The binder covers a mostly helical surface of a bacterial S23 ribosomal protein, spanning the last helix, a stretch near the N-terminus and a small patch from the middle of the chain. The binder is a nanobody, numbered sequentially and not by an antibody scheme. All structures here are computer models, and every effect on binding is a prediction drawn from them.

Target: MAGKDYRDLIVWQKAMQLTIDVYNLIRQLPLEEKYALSDQMRRSAISIPSNIAEGNARESKRDTNHFLHIAQGSRAELETQLELCLRIGYLSETQLKETLSLSDEVGRMLAGLIKSLKSNL

Starting nanobody: EVQLVESGGGLVQAGGSLRLSCVASGISLSSLAIAWYRQPPGNERDWVATIIPNTIFYADSVKGRFTVSRDNAKNTLYLQMNSLEPEDTATYYCWDEIHRIWGQGTLVTVSS

A model of the two together, with the target as the first chain:
């Protein structure tokens, strides 16, 4: 039993769902992107819940906050890649709507947690 | 140390309303990320809502029926529950996400 079980954290649960949603979207991208945009999107998406979980395993609030910042950075990277999918024409606004909404929700949760941790350092 | 104490639980008829309180001590609520969770009898804890300094998040199952608010002067978090249904029956807990502390819980029973 690592410290607190990160599986109980809502931000982790939503980040996991975001990653799943991204994997589903990637299936619709052209094969030529398999080792380019698609690969980058998988990495960015996976990094979000991974860093949330790692931050939760840390004992200090400073370390926890550090990993939440990394997760937030990965989320911003992913969101950029999702918007590229729209602008290149790989995916429509309709196809991206729910995933972008979930990304925004995760981002707002991360921002709030980061702010709260910073206030309690 | 941060302590969270829930109160306001009880028996209520379906369709009714109830207001839960979570009093924090040992730290100011204005800077905290605090959540409400609930545990139905014989089930896992379910997320209900989270309040963070700038925003409030709700589970889909309670949106439009439950409202979280904060009274910083009383260092108290509230959960206003409207249009209650039997499936809302649970022990309701406060959770401090920063200090990773649970309250003791307060039981809500919604009769059909």
């Amino acid at each position: 039993m690592a410290g607190k079980d990160y599986r109980d954290l809502i931000v982790w649960q939503k980040a996991m769902q975001l990653t799943i949603d991204v994997y589903n979207l990637i299936r619709q991208l052209p094969l030529e992107e398999k080792y380019a945009l698609s690969d980058q999107m998988r990495r960015s998406a996976i990094s979000i819940p991974s860093n949330i979980a790692e931050g939760n395993a840390r004992e200090s609030k400073r370390d926890t906050n550090h990993f939440l910042h990394i997760a937030q950075g990965s989320r911003a990277e992913l969101e950029t890649q999702l918007e590229l999918c729209l602008r290149i024409g790989y995916l429509s606004e309709t196809q991206l709507k729910e995933t972008l909404s979930l990304s925004d929700e995760v981002g707002r949760m991360l921002a709030g947690l980061i702010k709260s941790l910073k206030s309690n350092l | 140390e941060v302590q969270l104490v829930e109160s306001g639980g009880g028996l209520v008829q379906a369709g009714g309303s109830l207001r839960l309180s979570c009093v924090a001590s040992g730290i100011s609520l204005s800077s905290l990320a605090i959540a409400w969770y609930r545990q139905p009898p014989g089930n896992e804890r379910d997320w209900v809502a989270t309040i963070i300094p700038n925003t409030i998040f709700y589970a889909d199952s309670v949106k439009g029926r439950f409202t979280v608010s904060r009274d910083n002067a009383k260092n108290t978090l509230y959960l206003q529950m409207n249009s209650l249904e039997p499936e809302d029956t649970a022990t309701y807990y406060c959770w401090d996400e920063i200090h990773r502390i649970w309250g003791q819980g307060t039981l809500v029973t919604v009769s059909s």

Mutations are always in the binder, and each mutant is compared with the parent sequence, the best design up to that point.

A33, in CDR1, just grazes target L113 and S116. Is A33N predicted to make the binder less effective? Yes, far less. The model cannot place the mutant reliably, perhaps because a larger, polar side chain fits poorly beside the target's leucine.

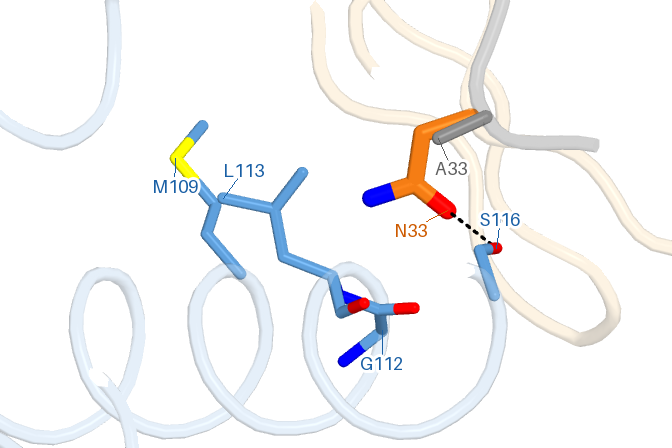
A33N near target L113 and S116, with the old side chain gray, the new one orange and target residues blue. The close-ups each come from a single predicted structure, whose polar contacts are dashed; the discussion ignores those that don't recur across predictions.

S31, in CDR1, makes a backbone hydrogen bond to target S116. R100, in CDR3, rests against target K4 and N56 and hydrogen-bonds to the N56 backbone. Does S31Q+R100G lose predicted affinity? Yes, it does. Q31 adds a hydrogen bond to target S119, but G100 hardly reaches the target. Despite some new contacts nearby, binder I98 leaves target K61 and N120. Removing the long arginine plausibly unsettles CDR3, though the two mutations are not separated.

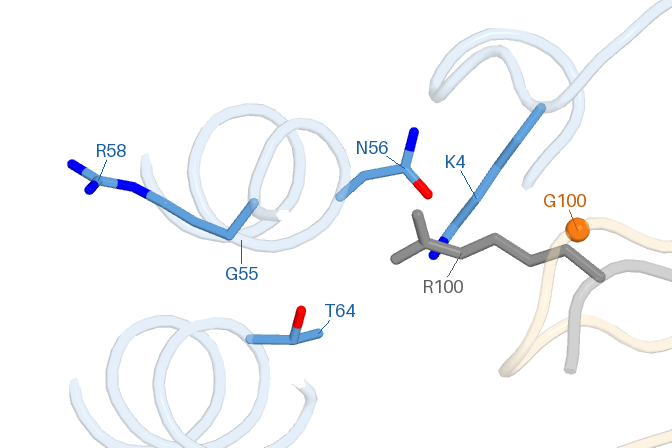
R100G near target K4 and N56.

F57, in CDR2, lies against target E105, R108 and M109, while R100 still meets K4 and N56. How does F57Y+R100F stack up against the parent sequence? Far behind in predicted binding, with no dependable pose. The added hydroxyl, the lost arginine or both could be responsible.

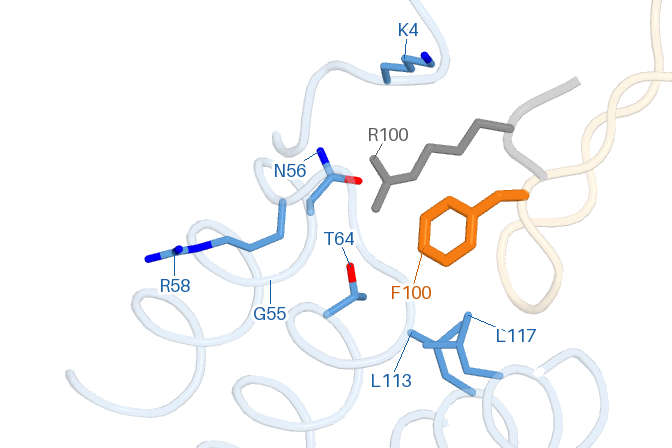
R100F near target K4, N56 and R58.

Does R100T, which alters only that contact with target K4 and N56, leave the binder less effective in the model? Yes, much less. No convincing complex forms. A short, branched threonine probably cannot span the distance that arginine covers.

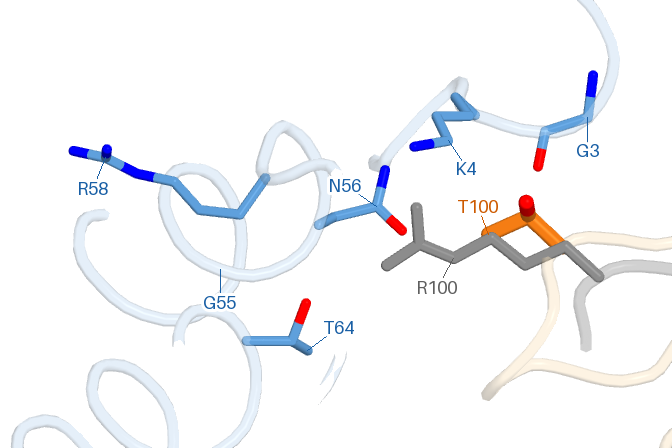
R100T near target K4 and N56.

S31Q+R100W changes the residues that meet target S116 and the K4/N56 patch. Is the mutant expected to lose affinity? No, it gains affinity and becomes the parent sequence. Q31 makes backbone hydrogen bonds to target S116 and N120 and leans on S119. W100 gives up arginine's hydrogen bond but covers target K4, D5, L9 and N56, while binder W95 gains D8 and binder E97 shifts from L113 to L9. Since the glycine mutant also carries Q31, tryptophan's broad ring evidently serves better than glycine, but neither mutation alone can claim the gain.

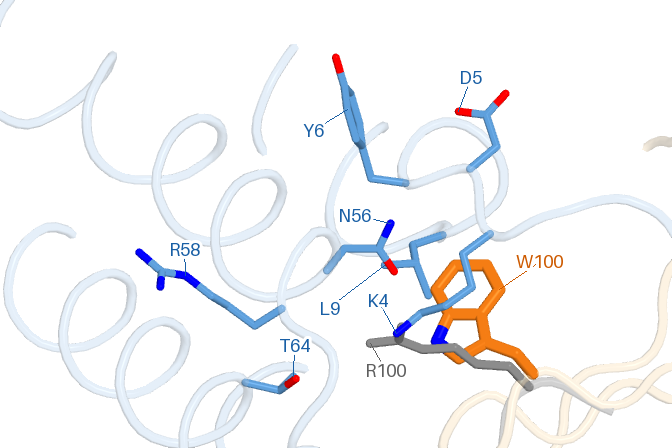
R100W near target K4, D5, L9 and N56.

W100 now spreads across target K4, D5, L9 and N56. Where does W100E stand on predicted binding? Far behind, without a trustworthy pose. Glutamate likely offers too little surface and brings a negative charge near target D5.

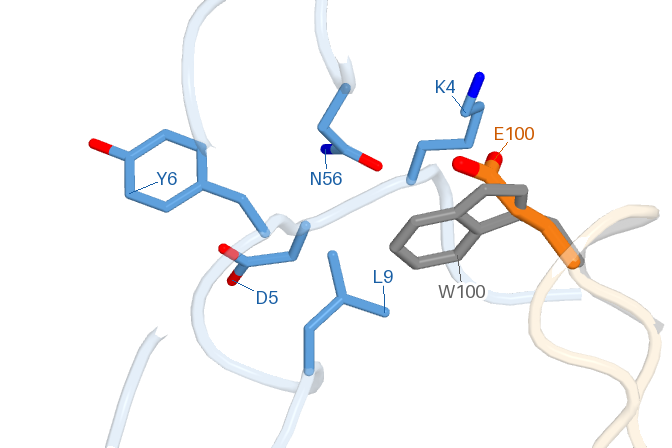
W100E laid onto the earlier design's pose, near target K4, D5, L9 and N56.

L32, in CDR1, only brushes target S116. Does L32F reduce the modelled binding? Yes. F32 reaches target N120 and framework R45 gains a salt bridge with target D8, but binder A33 loses a backbone hydrogen bond to S116. The bulkier ring may displace the loop, costing more than the new contacts return.

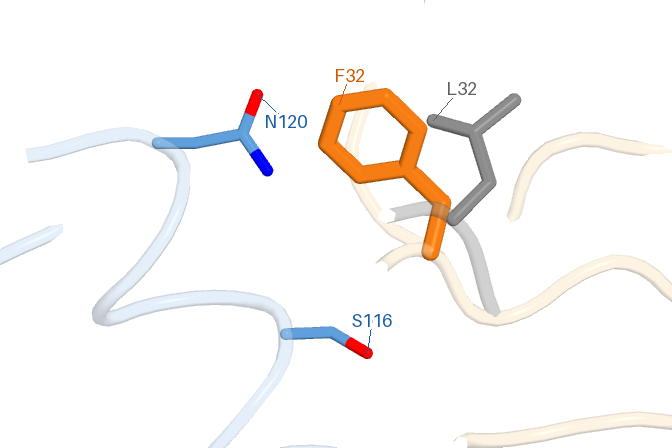
L32F near target S116 and N120.

N54, in CDR2, makes only glancing contact with target K115. Does N54D cost predicted affinity? No, it gains affinity, and the mutation is carried forward. D54 forms a salt bridge with K115. Aspartate is nearly the same shape as asparagine, so the added charge is the likely benefit.

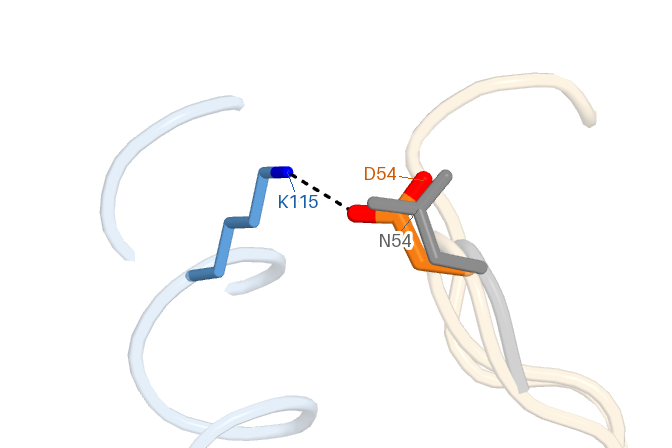
N54D beside target K115.

In CDR2, P53 presses against target K115 and D54 pairs with its charge. How does P53T+D54W compare with the parent sequence? Its predicted binding falls far behind, and its position on the target is uncertain. Tryptophan cannot make the salt bridge and threonine may loosen the loop, but their effects cannot be told apart.

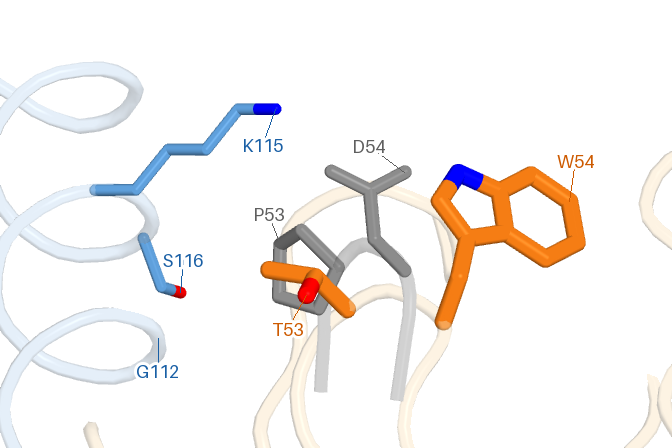
P53T+D54W near target G112, K115 and S116.

E97, in CDR3, sits against target L9. Is the binder predicted to be less effective with E97N? Yes, far less, and no reliable complex emerges. That modest contact does not explain so large a loss.

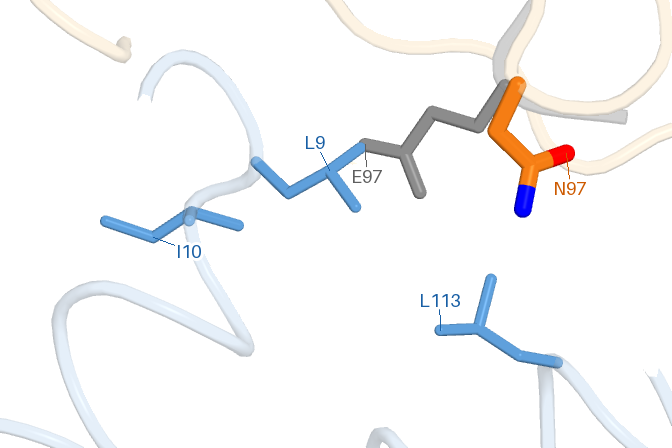
E97N near target L9, I10 and L113.

With D54 in the parent sequence, W100 still covers target K4, D5, L9 and N56. Does W100E lose predicted affinity in this background? Yes, heavily, and the pose is again unresolved. The salt bridge in CDR2 apparently cannot make up for losing the ring.

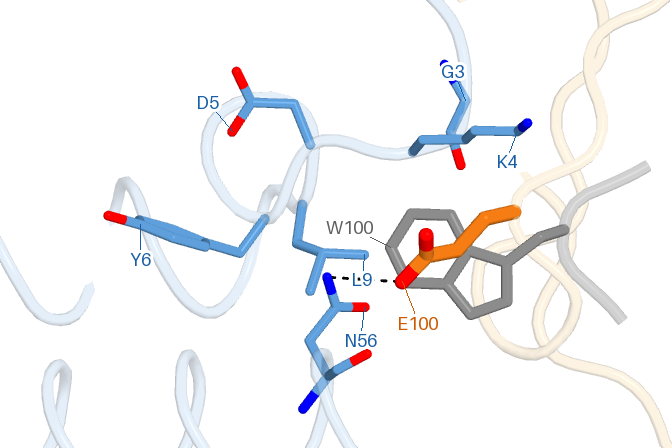
W100E near target K4, D5, L9 and N56.

Q31 hydrogen-bonds to target S116, S119 and N120, and I52, in CDR2, lies over target G112. How does Q31H+I52D fare in the prediction? It lands far behind, with no settled pose. Burying a carboxylate against glycine, which has no side chain to pair with it, is probably costly, though the histidine may also contribute.

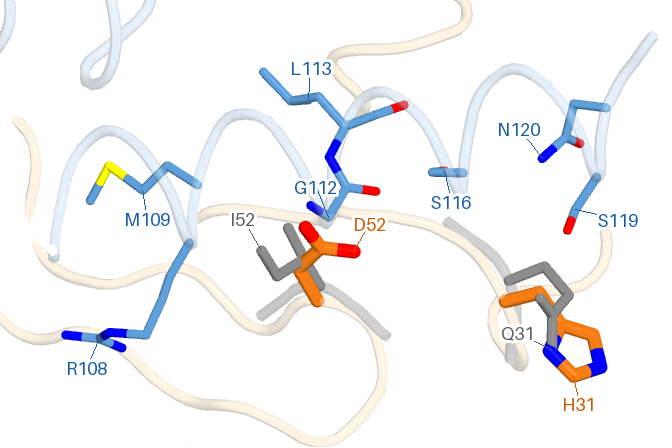
Q31H+I52D laid onto the earlier design's pose, near target G112, S116, S119 and N120.

F57 rests on target E105, R108 and M109. Does F57I weaken the computed binding? Yes, greatly, and the model finds no credible placement. Greasiness alone seems insufficient, since a branched isoleucine lacks the flat face that phenylalanine lays across these long side chains.

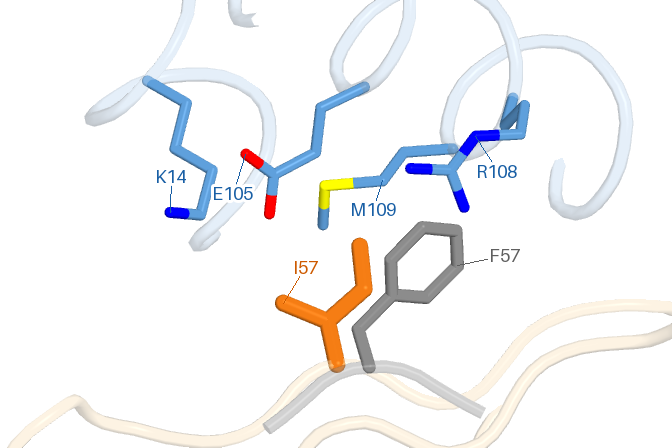
F57I near target E105, R108 and M109.

P53 touches target K115. Is P53W expected to give up affinity? No, affinity is about preserved, and the parent sequence stays. W53 contacts target K115, S116 and S119 and hydrogen-bonds to S116. However, the binder loses the D54 salt bridge and hydrogen bonds from Q31 and A33, so gains and losses appear to cancel.

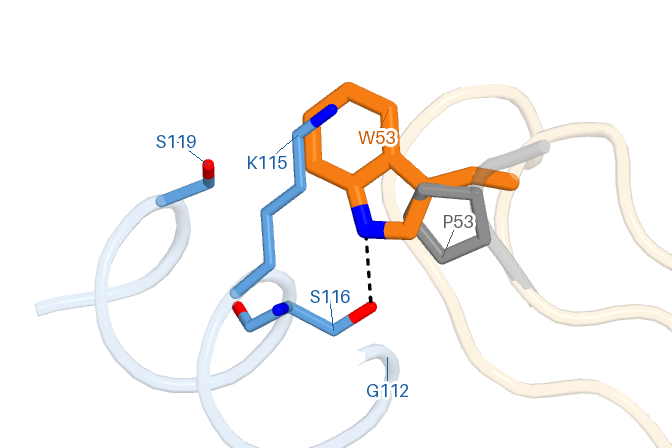
P53W near target K115, S116 and S119.

I52 contacts only target G112. How does I52M stack up on predicted binding? Ahead, so it joins the parent sequence. M52 reaches target M109 and L113 as well as G112, although binder Q31 loses its hydrogen bonds to S119 and N120. The longer, flexible side chain probably fills the shallow hydrophobic space around the glycine more completely.

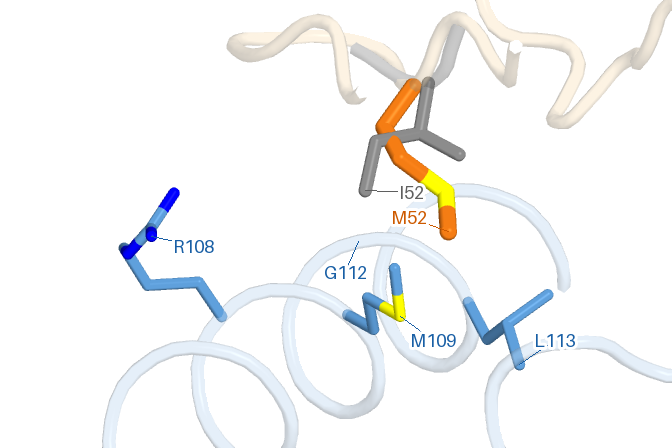
I52M near target M109, G112 and L113.

In CDR3, H99 hydrogen-bonds to target K61 and touches N120, while W100 covers the patch around target L9. Does H99K+W100E make the modelled binder less effective? Yes, far less, leaving no reliable pose. W100E does as much on its own, so the cost of placing a lysine near target K61 remains unknown.

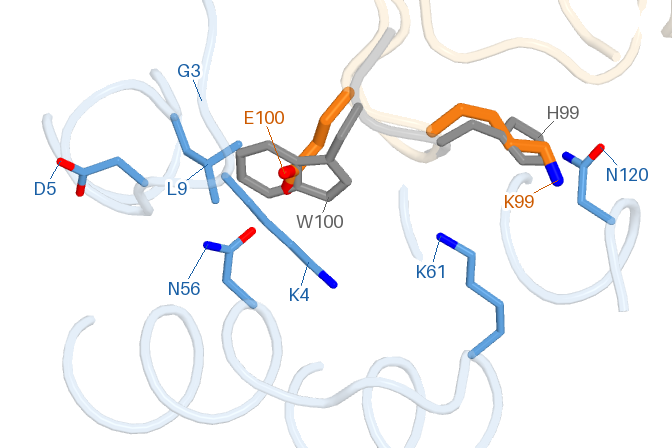
H99K+W100E near target K4, L9, N56, K61 and N120.

D54 holds its salt bridge with target K115. Does D54E lose predicted affinity? No, it is roughly unchanged, and the parent sequence keeps D54. E54 makes the same contact and salt bridge, suggesting that the flexible lysine accommodates either length of acid.

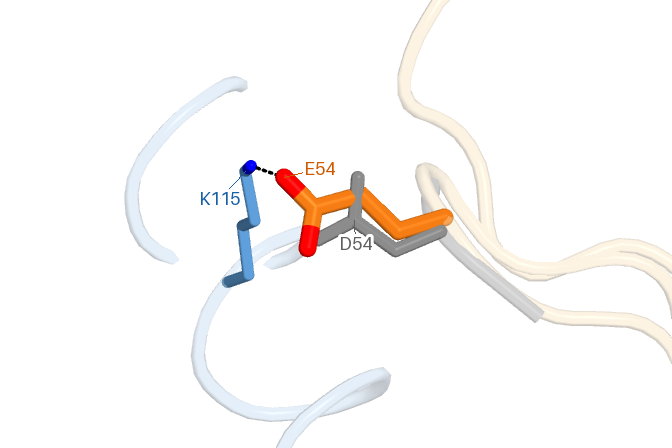
D54E beside target K115.

F57 still lies across target E105, R108 and M109. Where does F57K finish against the parent sequence? Far behind in predicted binding, with no well-defined complex. Lysine might in principle pair with target E105, but it removes the ring and puts a positive charge near R108, which probably matters more.

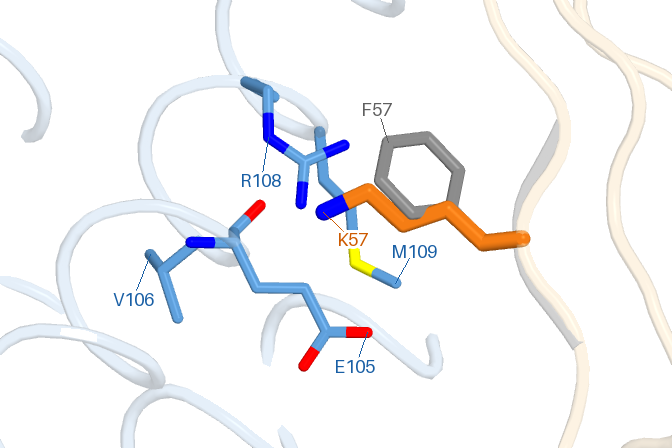
F57K laid onto the earlier design's pose, near target E105, R108 and M109.

The best design overall carries S31Q+I52M+N54D+R100W. It is predicted to bind far better than the starting nanobody, and its interface is modelled with confidence.

Final nanobody: EVQLVESGGGLVQAGGSLRLSCVASGISLSQLAIAWYRQPPGNERDWVATIMPDTIFYADSVKGRFTVSRDNAKNTLYLQMNSLEPEDTATYYCWDEIHWIWGQGTLVTVSS

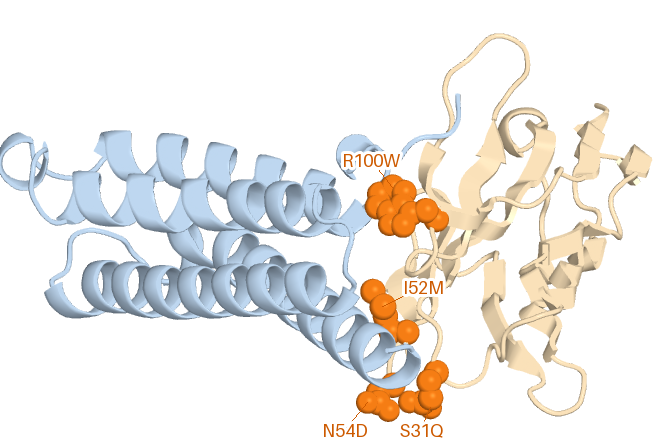
The whole final complex, with the target pale blue, the binder pale orange and side chains that differ from the start as orange spheres.

Along the target's last helix, the predictions favor phenylalanine at binder position 57 over E105, R108 and M109, methionine at 52 over M109, G112 and L113, and either acid at 54 facing K115. Binder Q31 and A33 supply backbone hydrogen bonds to target S116, and position 53 accepts proline or tryptophan.

Near the target's N-terminus, they favor a large side chain at binder position 100, with tryptophan in the best design, and keeping E97 against target L9. Binder Y37, W47 and W95 also line this region, and I98 and H99 meet target K61, though none of these five is tested alone.

The predictions argue against short or acidic side chains at 100, isoleucine or lysine at 57, asparagine at 33 or 97, and phenylalanine at 32. Added contacts appear to help only when they outweigh what they displace.